# Nanobody variants against a CinA C-terminal domain-containing protein

The target is a CinA C-terminal domain-containing protein from Bacteroidales.

Target sequence: MKKADVQTRIGILLRERSETLSAAESCTGGQISHLVTMVSGSSSYYLGSVTSYAVAVKEKVLGVPAVTVERFGVVSSEVAAAMAEGVRALTGSTYSVSTTGLAEGGDERYPEGTVWIGACGPAGTRTRIYHCDLGRKGNIRRFARVALEFLEEYILENSK

Starting nanobody, numbered sequentially along the chain: EVQLLESGGGEVQPGGSLRLSCAASGFAIDDGEMSWYRQAPGKQREWVSEIYSSGITDYAESVKGRFTISRDNAKNTLYLQMSSLRAEDTAVYYCAKDDITELTKSNFHWGQGTLVTVKP

Backbone model:
């Protein structure tokens, strides 16, 4: 059997389980939301997203502690986790996924093409680092796909 | 084993057309997304277009309306039909498949590339 796109597979899982999803996006800029909403009927499981591009939005809207950003940097497992937790709490979704990373240009710790991904749900919060070298637009697209692949892994492991 | 072989590049005048092909083996061309990238001399590799398993397509703004991505499942081949070519389209063109077996690393597969030169 042919493998469907990850956003389609997640939709099937969530509908079968009567569960819901939200996203907190930084470097992906809305690309996760785009992939999810391309699926017909996604309104039955997708609650919404916060594009927390600026630090202030991460802190004020998602409740990411300022000390966490200060201590670990915006591109970190700790901020990715806090973003996923924040949007899940804000929306009341069953699961959430988050991205924070460097689509273009590196920082002191990480090269260009690095993303931390968070996934949060009833079993807690998990994070994953990923790296690719595809240029700005390619990186954004790949980060969003890999974030959804990680979320699918989380959901399947949470399923008993 | 994933293998990708691009062909169809060459020299063309401004306003001309070319059709690039990417023969794939080791996987079905419609099982997951396929993409075209390009790299001009001295520049970073950049995304051009992709086609999802569903058949939905997307394009970089700089090529929208001029390039068309497609596939032939029976021939297991990806295509990029390029028209209204401009000097800035000069680059090596690559087809690409991401084979994610672990989420912490990328097994991104590239072909060897095919050169497209749009004469000044």
């Amino acid at each position: 059997m042919k493998k469907a796109d990850v956003q389609t597979r997640i939709g099937i899982l969530l509908r079968e389980r009567s569960e819901t999803l939200s996203a907190a996006e930084s470097c992906t800029g809305g690309q996760i939301s785009h992939l999810v909403t391309m699926v017909s009927g996604s309104s039955s499981y997708y609650l919404g997203s916060v594009t927390s591009y600026a630090v202030a939005v991460k802190e004020k809207v998602l409740g990411v502690p300022a000390v966490t950003v200060e201590r670990f940097g915006v591109v970190s497992s700790e901020v990715a986790a806090a973003m996923a937790e924040g949007v899940r709490a804000l929306t009341g979704s069953t699961y959430s996924v988050s991205t924070t990373g460097l689509a273009e240009g590196g920082d002191e710790r990480y090269p260009e093409g690095t993303v931390w991904i968070g996934a949060c749900g009833p079993a807690g919060t998990r994070t994953r680092i990923y790296h690719c070298d595809l240029g700005r637009k390619g990186n954004i697209r790949r980060f969003a796909r890999v974030a959804l692949e990680f979320l699918e892994e989380y959901i399947l492991e949470n399923s008993k | 084993e994933v293998q990708l072989l691009e062909s169809g590049g060459g020299e063309v005048q401004p306003g001309g057309s070319l059709r690039l092909s990417c023969a794939a083996s080791g996987f079905a061309i419609d099982d997951g997304e396929m993409s075209w990238y390009r790299q001009a001399p001295g520049k970073q590799r950049e995304w051009v277009s992709e086609i999802y398993s569903s058949g939905i397509t997307d394009y970089a703004e700089s090529v929208k309306g001029r390039f068309t991505i497609s596939r032939d499942n029976a021939k297991n081949t990806l295509y990029l039909q390029m028209s209204s070519l401009r000097a800035e389209d000069t680059a090596v063109y690559y087809c690409a498949k991401d084979d994610i077996t672990e989420l912490t690393k990328s097994n991104f597969h590239w072909g060897q590339g095919t050169l497209v030169t749009v004469k000044p």

All structures and binding changes here come from computational predictions of each variant's interface, not from measurements.

## Candidate 1: F108M

Replacing the binder's F108 with methionine leaves predicted binding unchanged. The CDR3 phenylalanine rests against target L134 and R142, and methionine reaches the same pair, so the aromatic ring appears dispensable. The starting design remains the running best.

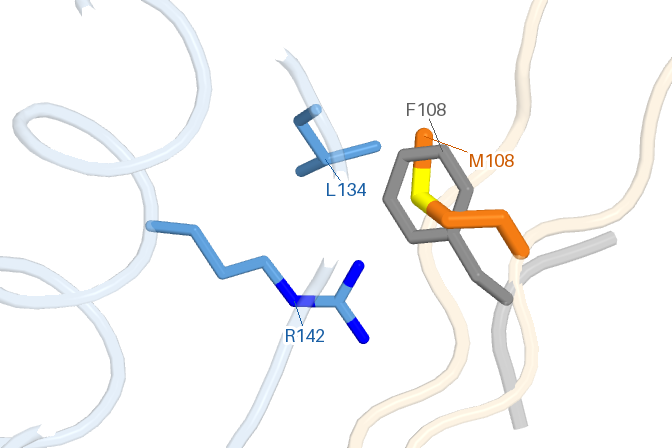
F108M beside target L134 and R142, with the old side chain gray, the new one orange and target residues blue. Here and below, any dashes link polar atoms that lie close in one sampled model; some don't hold up in repeat predictions, and the text doesn't count them.

## Candidate 2: S53W

With S53W in CDR2, predicted affinity falls sharply. Serine's backbone hydrogen bonds to target D5, whereas tryptophan lies against target K3 and A4 and bonds to the K3 backbone. The neighboring binder S54 also loses its bond to D5, and binder D30 its salt bridge to target K2. The bulky ring probably displaces the loop, and serine stays.

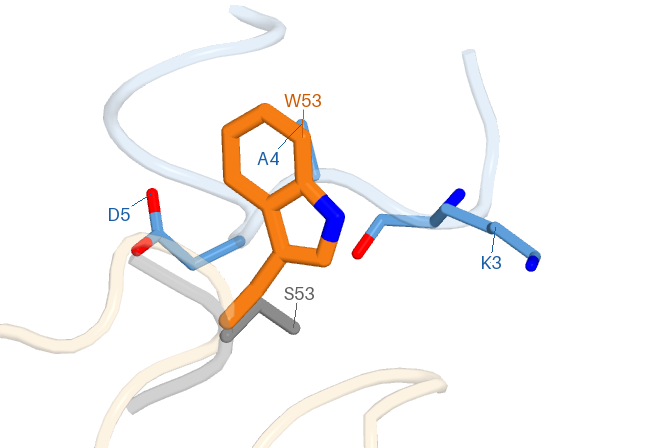
S53W with target K3, A4 and D5.

## Candidate 3: I100V and S106N

The CDR3 replacements I100V and S106N together make no appreciable difference to predicted affinity. The shorter valine touches target R145 instead of V146, while asparagine gives up serine's faint contact with target Y130 and H131. These shifts may be minor or may cancel out. Neither replacement is kept.

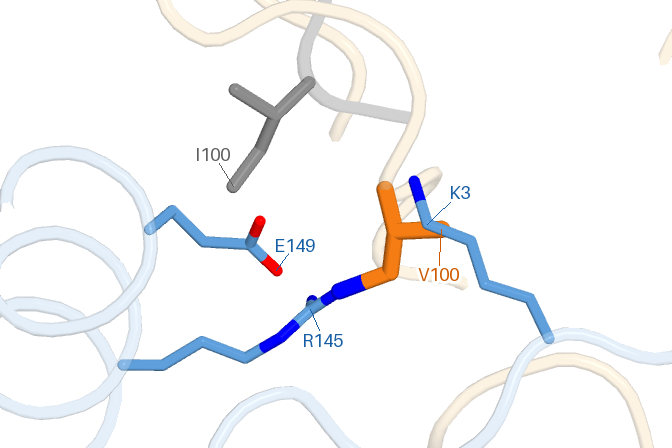
I100V near target K3, R145 and E149, with the old binder laid onto the new pose.

## Candidate 4: S54G

S54G, in CDR2, is predicted to weaken binding. Serine's backbone hydrogen bond to target D5 dwindles to a glancing contact, and binder E33 ends up near D5, bringing negative charges together. Glycine's flexibility may let the loop settle less favorably. The running best keeps S54.

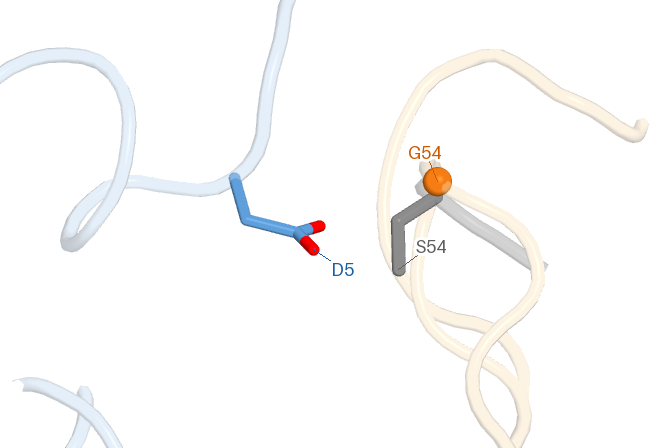
S54G next to target D5.

## Candidate 5: S106M

Predicted affinity holds level with S106M. Serine only grazes target Y130 and H131, while methionine extends from CDR3 to lie against target Y130, C132 and R142. The added contact brings no evident benefit, so the starting design stands.

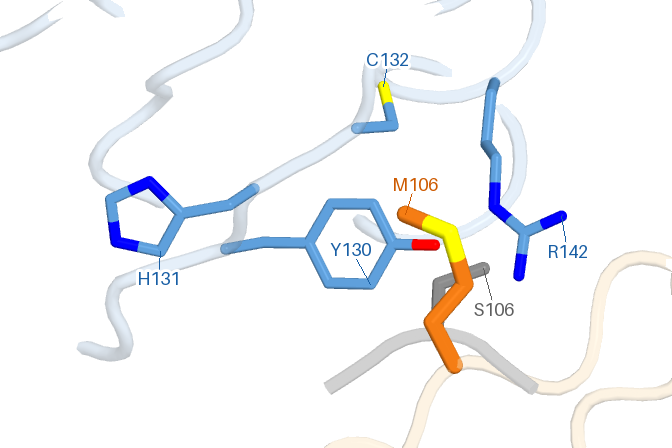
S106M among target Y130, H131, C132 and R142.

## Candidate 6: E33P and Y52F

Combining E33P in CDR1 with Y52F in CDR2 raises predicted affinity. Proline still leans on target R145 but gives up glutamate's salt bridge. Phenylalanine retains tyrosine's contacts with target D5, L35 and M38, without the hydrogen bond to target R141.

Losing polar bonds does not itself explain a gain. Proline may stiffen the loop or relieve repulsion from D5, and phenylalanine may better suit the nonpolar L35 and M38. Neither can take the credit alone, and both enter the running best.

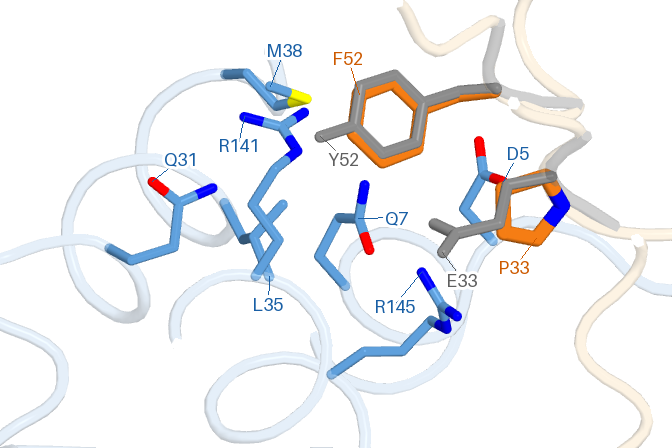
Y52F and E33P with target D5, L35, M38, R141 and R145.

## Candidate 7: D30E and S54N

Adding D30E in CDR1 and S54N in CDR2 leaves predicted binding about the same. Position 30 loses its salt bridge to target K2, and position 54 trades its hydrogen bonds to target D5 for light contact with D5 and M38. Binder S53 gains contact with target A4, but the contacts do not clearly explain why the losses are tolerated. The pair is set aside.

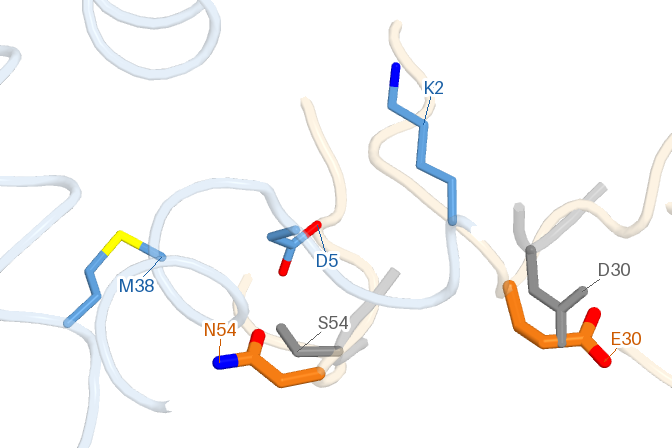
S54N and D30E with target K2, D5 and M38.

## Candidate 8: F108I

F108I performs on a par with the running best in silico. Isoleucine, like methionine earlier, preserves the contacts with target L134 and R142, although binder S106 loses a hydrogen bond to R142. The exact hydrophobic shape seems to matter little here, and the replacement is not adopted.

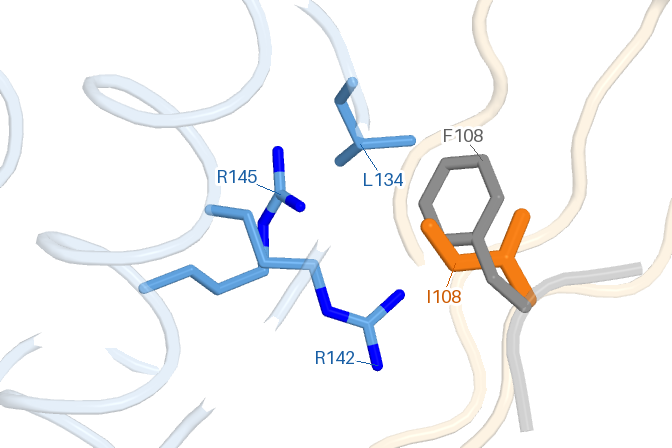
F108I beside target L134, R142 and R145.

## Candidate 9: S54K

Predicted affinity is lower with S54K. Lysine could in principle pair with target D5, yet it only brushes D5 and T8 and forfeits serine's hydrogen bonds. Binder D30 and D31 also lose their bonds to target K2 and K3, respectively. A long, positive side chain may fit poorly beside this lysine-bearing stretch, so S54 stays.

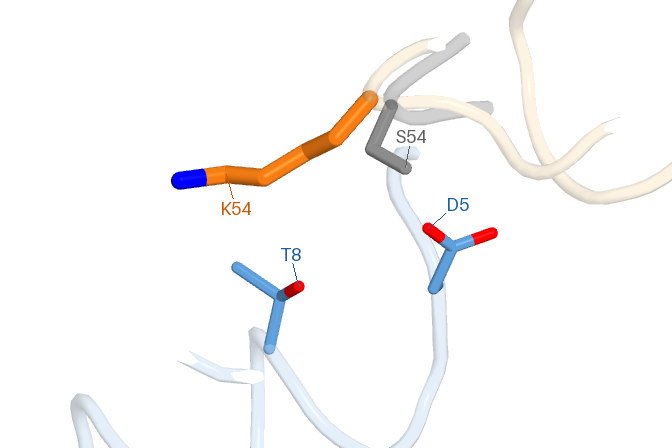
S54K near target D5 and T8.

## Candidate 10: L103F

The CDR3 replacement L103F has no clear effect on predicted binding. Leucine contacts target R128, E149 and F150. Phenylalanine keeps R128 and F150, leaves E149, and adds target I117, Y130 and V146. This patch apparently accommodates a ring without rewarding it, and leucine is retained.

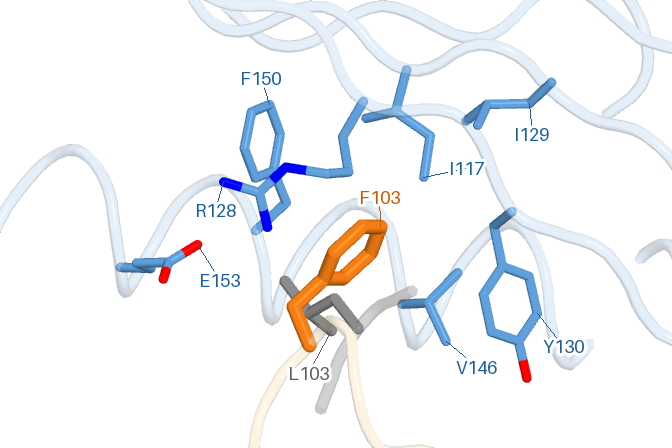
L103F among target I117, R128, Y130, V146 and F150.

## Candidate 11: P33D

P33D underperforms the running best in silico by a wide margin. Aspartate forms a salt bridge with target R145, which proline merely touches, but it also sits close to the negative target D5. Binder S54 loses its backbone bond to D5, and binder S106 its bond to target R142. Repulsion, perhaps with the loss of proline's rigidity, seems to outweigh the new bridge. Proline stays.

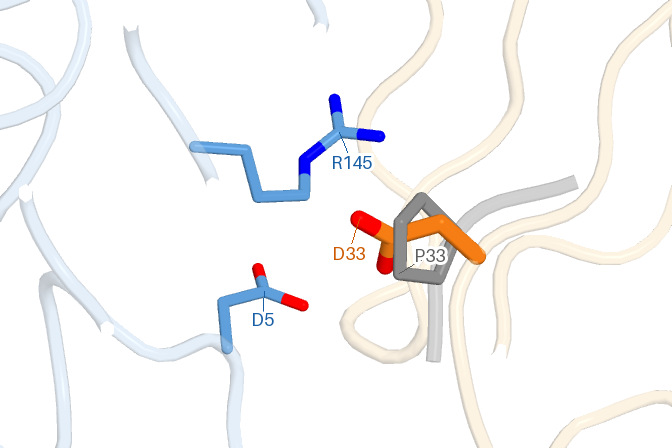
P33D with target D5 and R145.

## Candidate 12: S53G

Predicted binding is unchanged by S53G. Glycine removes the serine side chain's hydrogen bond to target D5 but keeps the one made by the backbone. Together with S53W, this suggests that staying small matters more here than having a hydroxyl. The running best stays as it is.

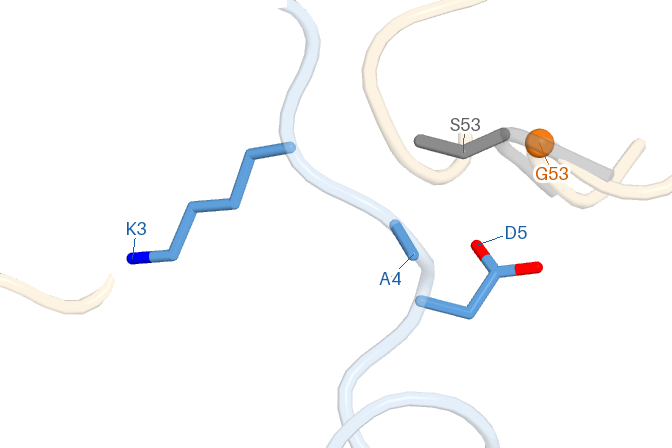
S53G beside target K3, A4 and D5.

## Candidate 13: P33E and S106G

When P33E is paired with S106G, predicted affinity falls. Glutamate restores the salt bridge to target R145, while glycine loses serine's hydrogen bond to target R142 and only skims that residue and Y130. The result fits the idea that an acid is unhelpful at binder position 33, though either replacement could be responsible. Both are dropped.

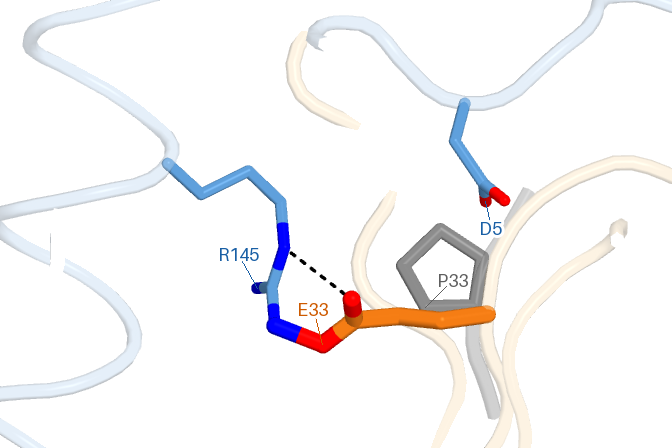
P33E with target D5 and R145.

## Candidate 14: P33A and F52K

Predicted binding is greatly reduced by P33A with F52K. The modelled placement of this variant is too uncertain to read new contacts from. In the running best, F52 lies against target D5, L35 and M38, and P33 against target R145. A charge on the partly hydrophobic patch could be costly, as could losing proline, but the effects cannot be separated. Neither is carried forward.

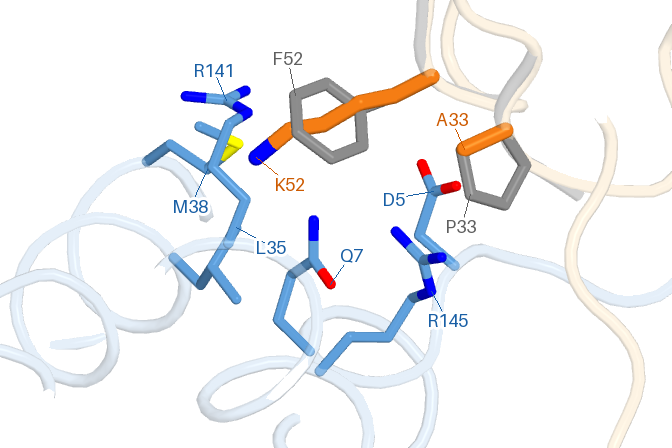
F52K and P33A laid onto the earlier design's pose, near target D5, L35, M38, R141 and R145.

## Candidate 15: D58E

D58E, in CDR2, is predicted to strengthen binding. Glutamate maintains aspartate's salt bridge to target R141 and also contacts and hydrogen bonds to target H34. The extra methylene probably supplies the reach to engage both partners with the same charge. E58 joins P33 and F52 in the running best.

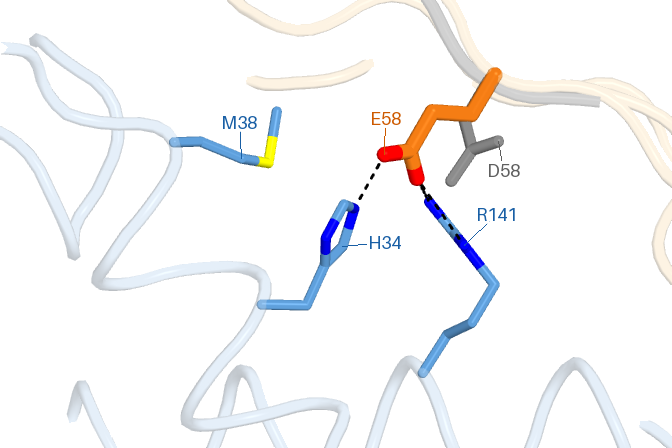
D58E with target H34, M38 and R141.

## Candidate 16: F108D

With F108D, predicted affinity rises. Aspartate exchanges phenylalanine's packing against target L134 and R142 for a salt bridge to R142. Other CDR3 contacts shift too: binder D98 releases R142, I100 settles against it, and the T104 and S106 backbones hydrogen bond to target H131 and Y130, respectively.

Since methionine and isoleucine make no difference here, the benefit plausibly comes from charge pairing and the accompanying loop adjustment. This candidate becomes the running best.

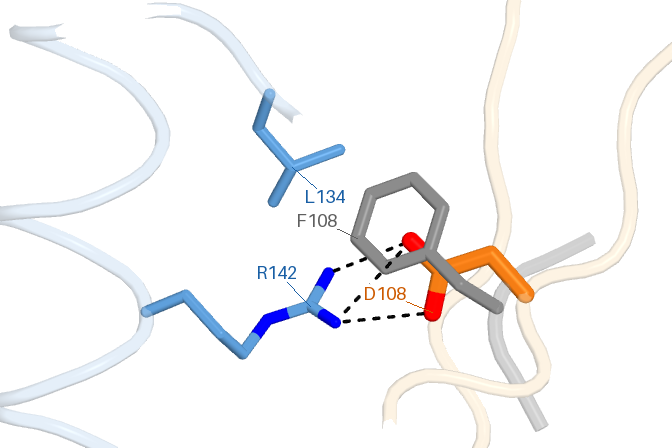
F108D beside target L134 and R142.

## Candidate 17: A28T

A28T, in CDR1, leaves predicted affinity essentially where it is. Neither alanine nor threonine makes lasting contact with the target. Binder D98 regains its salt bridge to target R142 without apparent benefit, and alanine is kept.

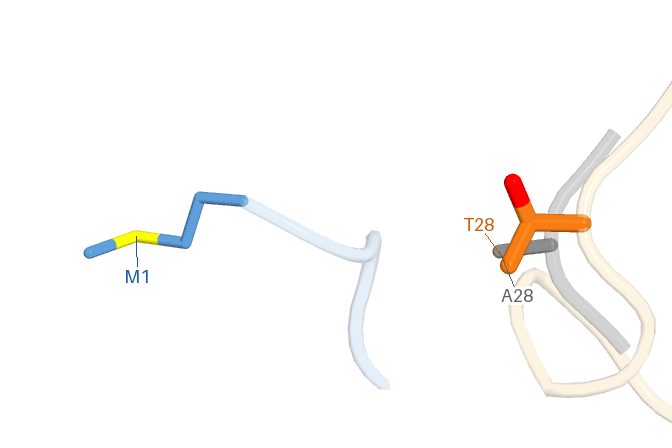
A28T with target M1.

## The overall best design

Candidate 16 is the overall best, carrying E33P, Y52F, D58E and F108D. Its predicted affinity is far higher than the starting design's, and its interface is modelled with confidence.

Final sequence: EVQLLESGGGEVQPGGSLRLSCAASGFAIDDGPMSWYRQAPGKQREWVSEIFSSGITEYAESVKGRFTISRDNAKNTLYLQMSSLRAEDTAVYYCAKDDITELTKSNDHWGQGTLVTVKP

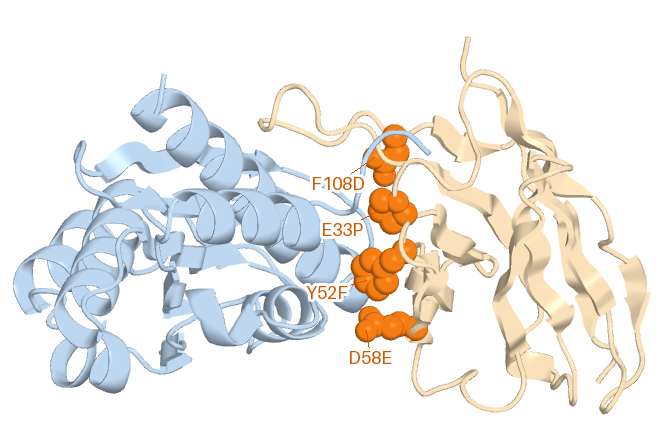
The final complex, with the target pale blue, the binder pale orange and the side chains that differ from the start as orange spheres.

## What this target wants from a binder

The predictions favor acidic side chains placed to meet the target's arginines. Binder E50 and E58 pair with R141, D108 with R142, and D98 with R145. Single replacements support glutamate over aspartate at 58, where it also reaches target H34, and aspartate over phenylalanine at 108.

Nonpolar contacts accompany these charges: binder F52 and I56 against target M38, Y37 and W110 against target L134, and I100 and L103 along the helix bearing target V146 and F150. Proline at binder position 33 and phenylalanine at 52 are favored as a pair. Near target D5, the predictions favor serine or glycine at 53 and serine at 54, which preserve backbone hydrogen bonds.

The binder changes to avoid are aspartate at 33 (and possibly glutamate), tryptophan at 53, glycine or lysine at 54, and P33A combined with F52K. Larger side chains at 103 and 106 add contacts without improving predicted binding.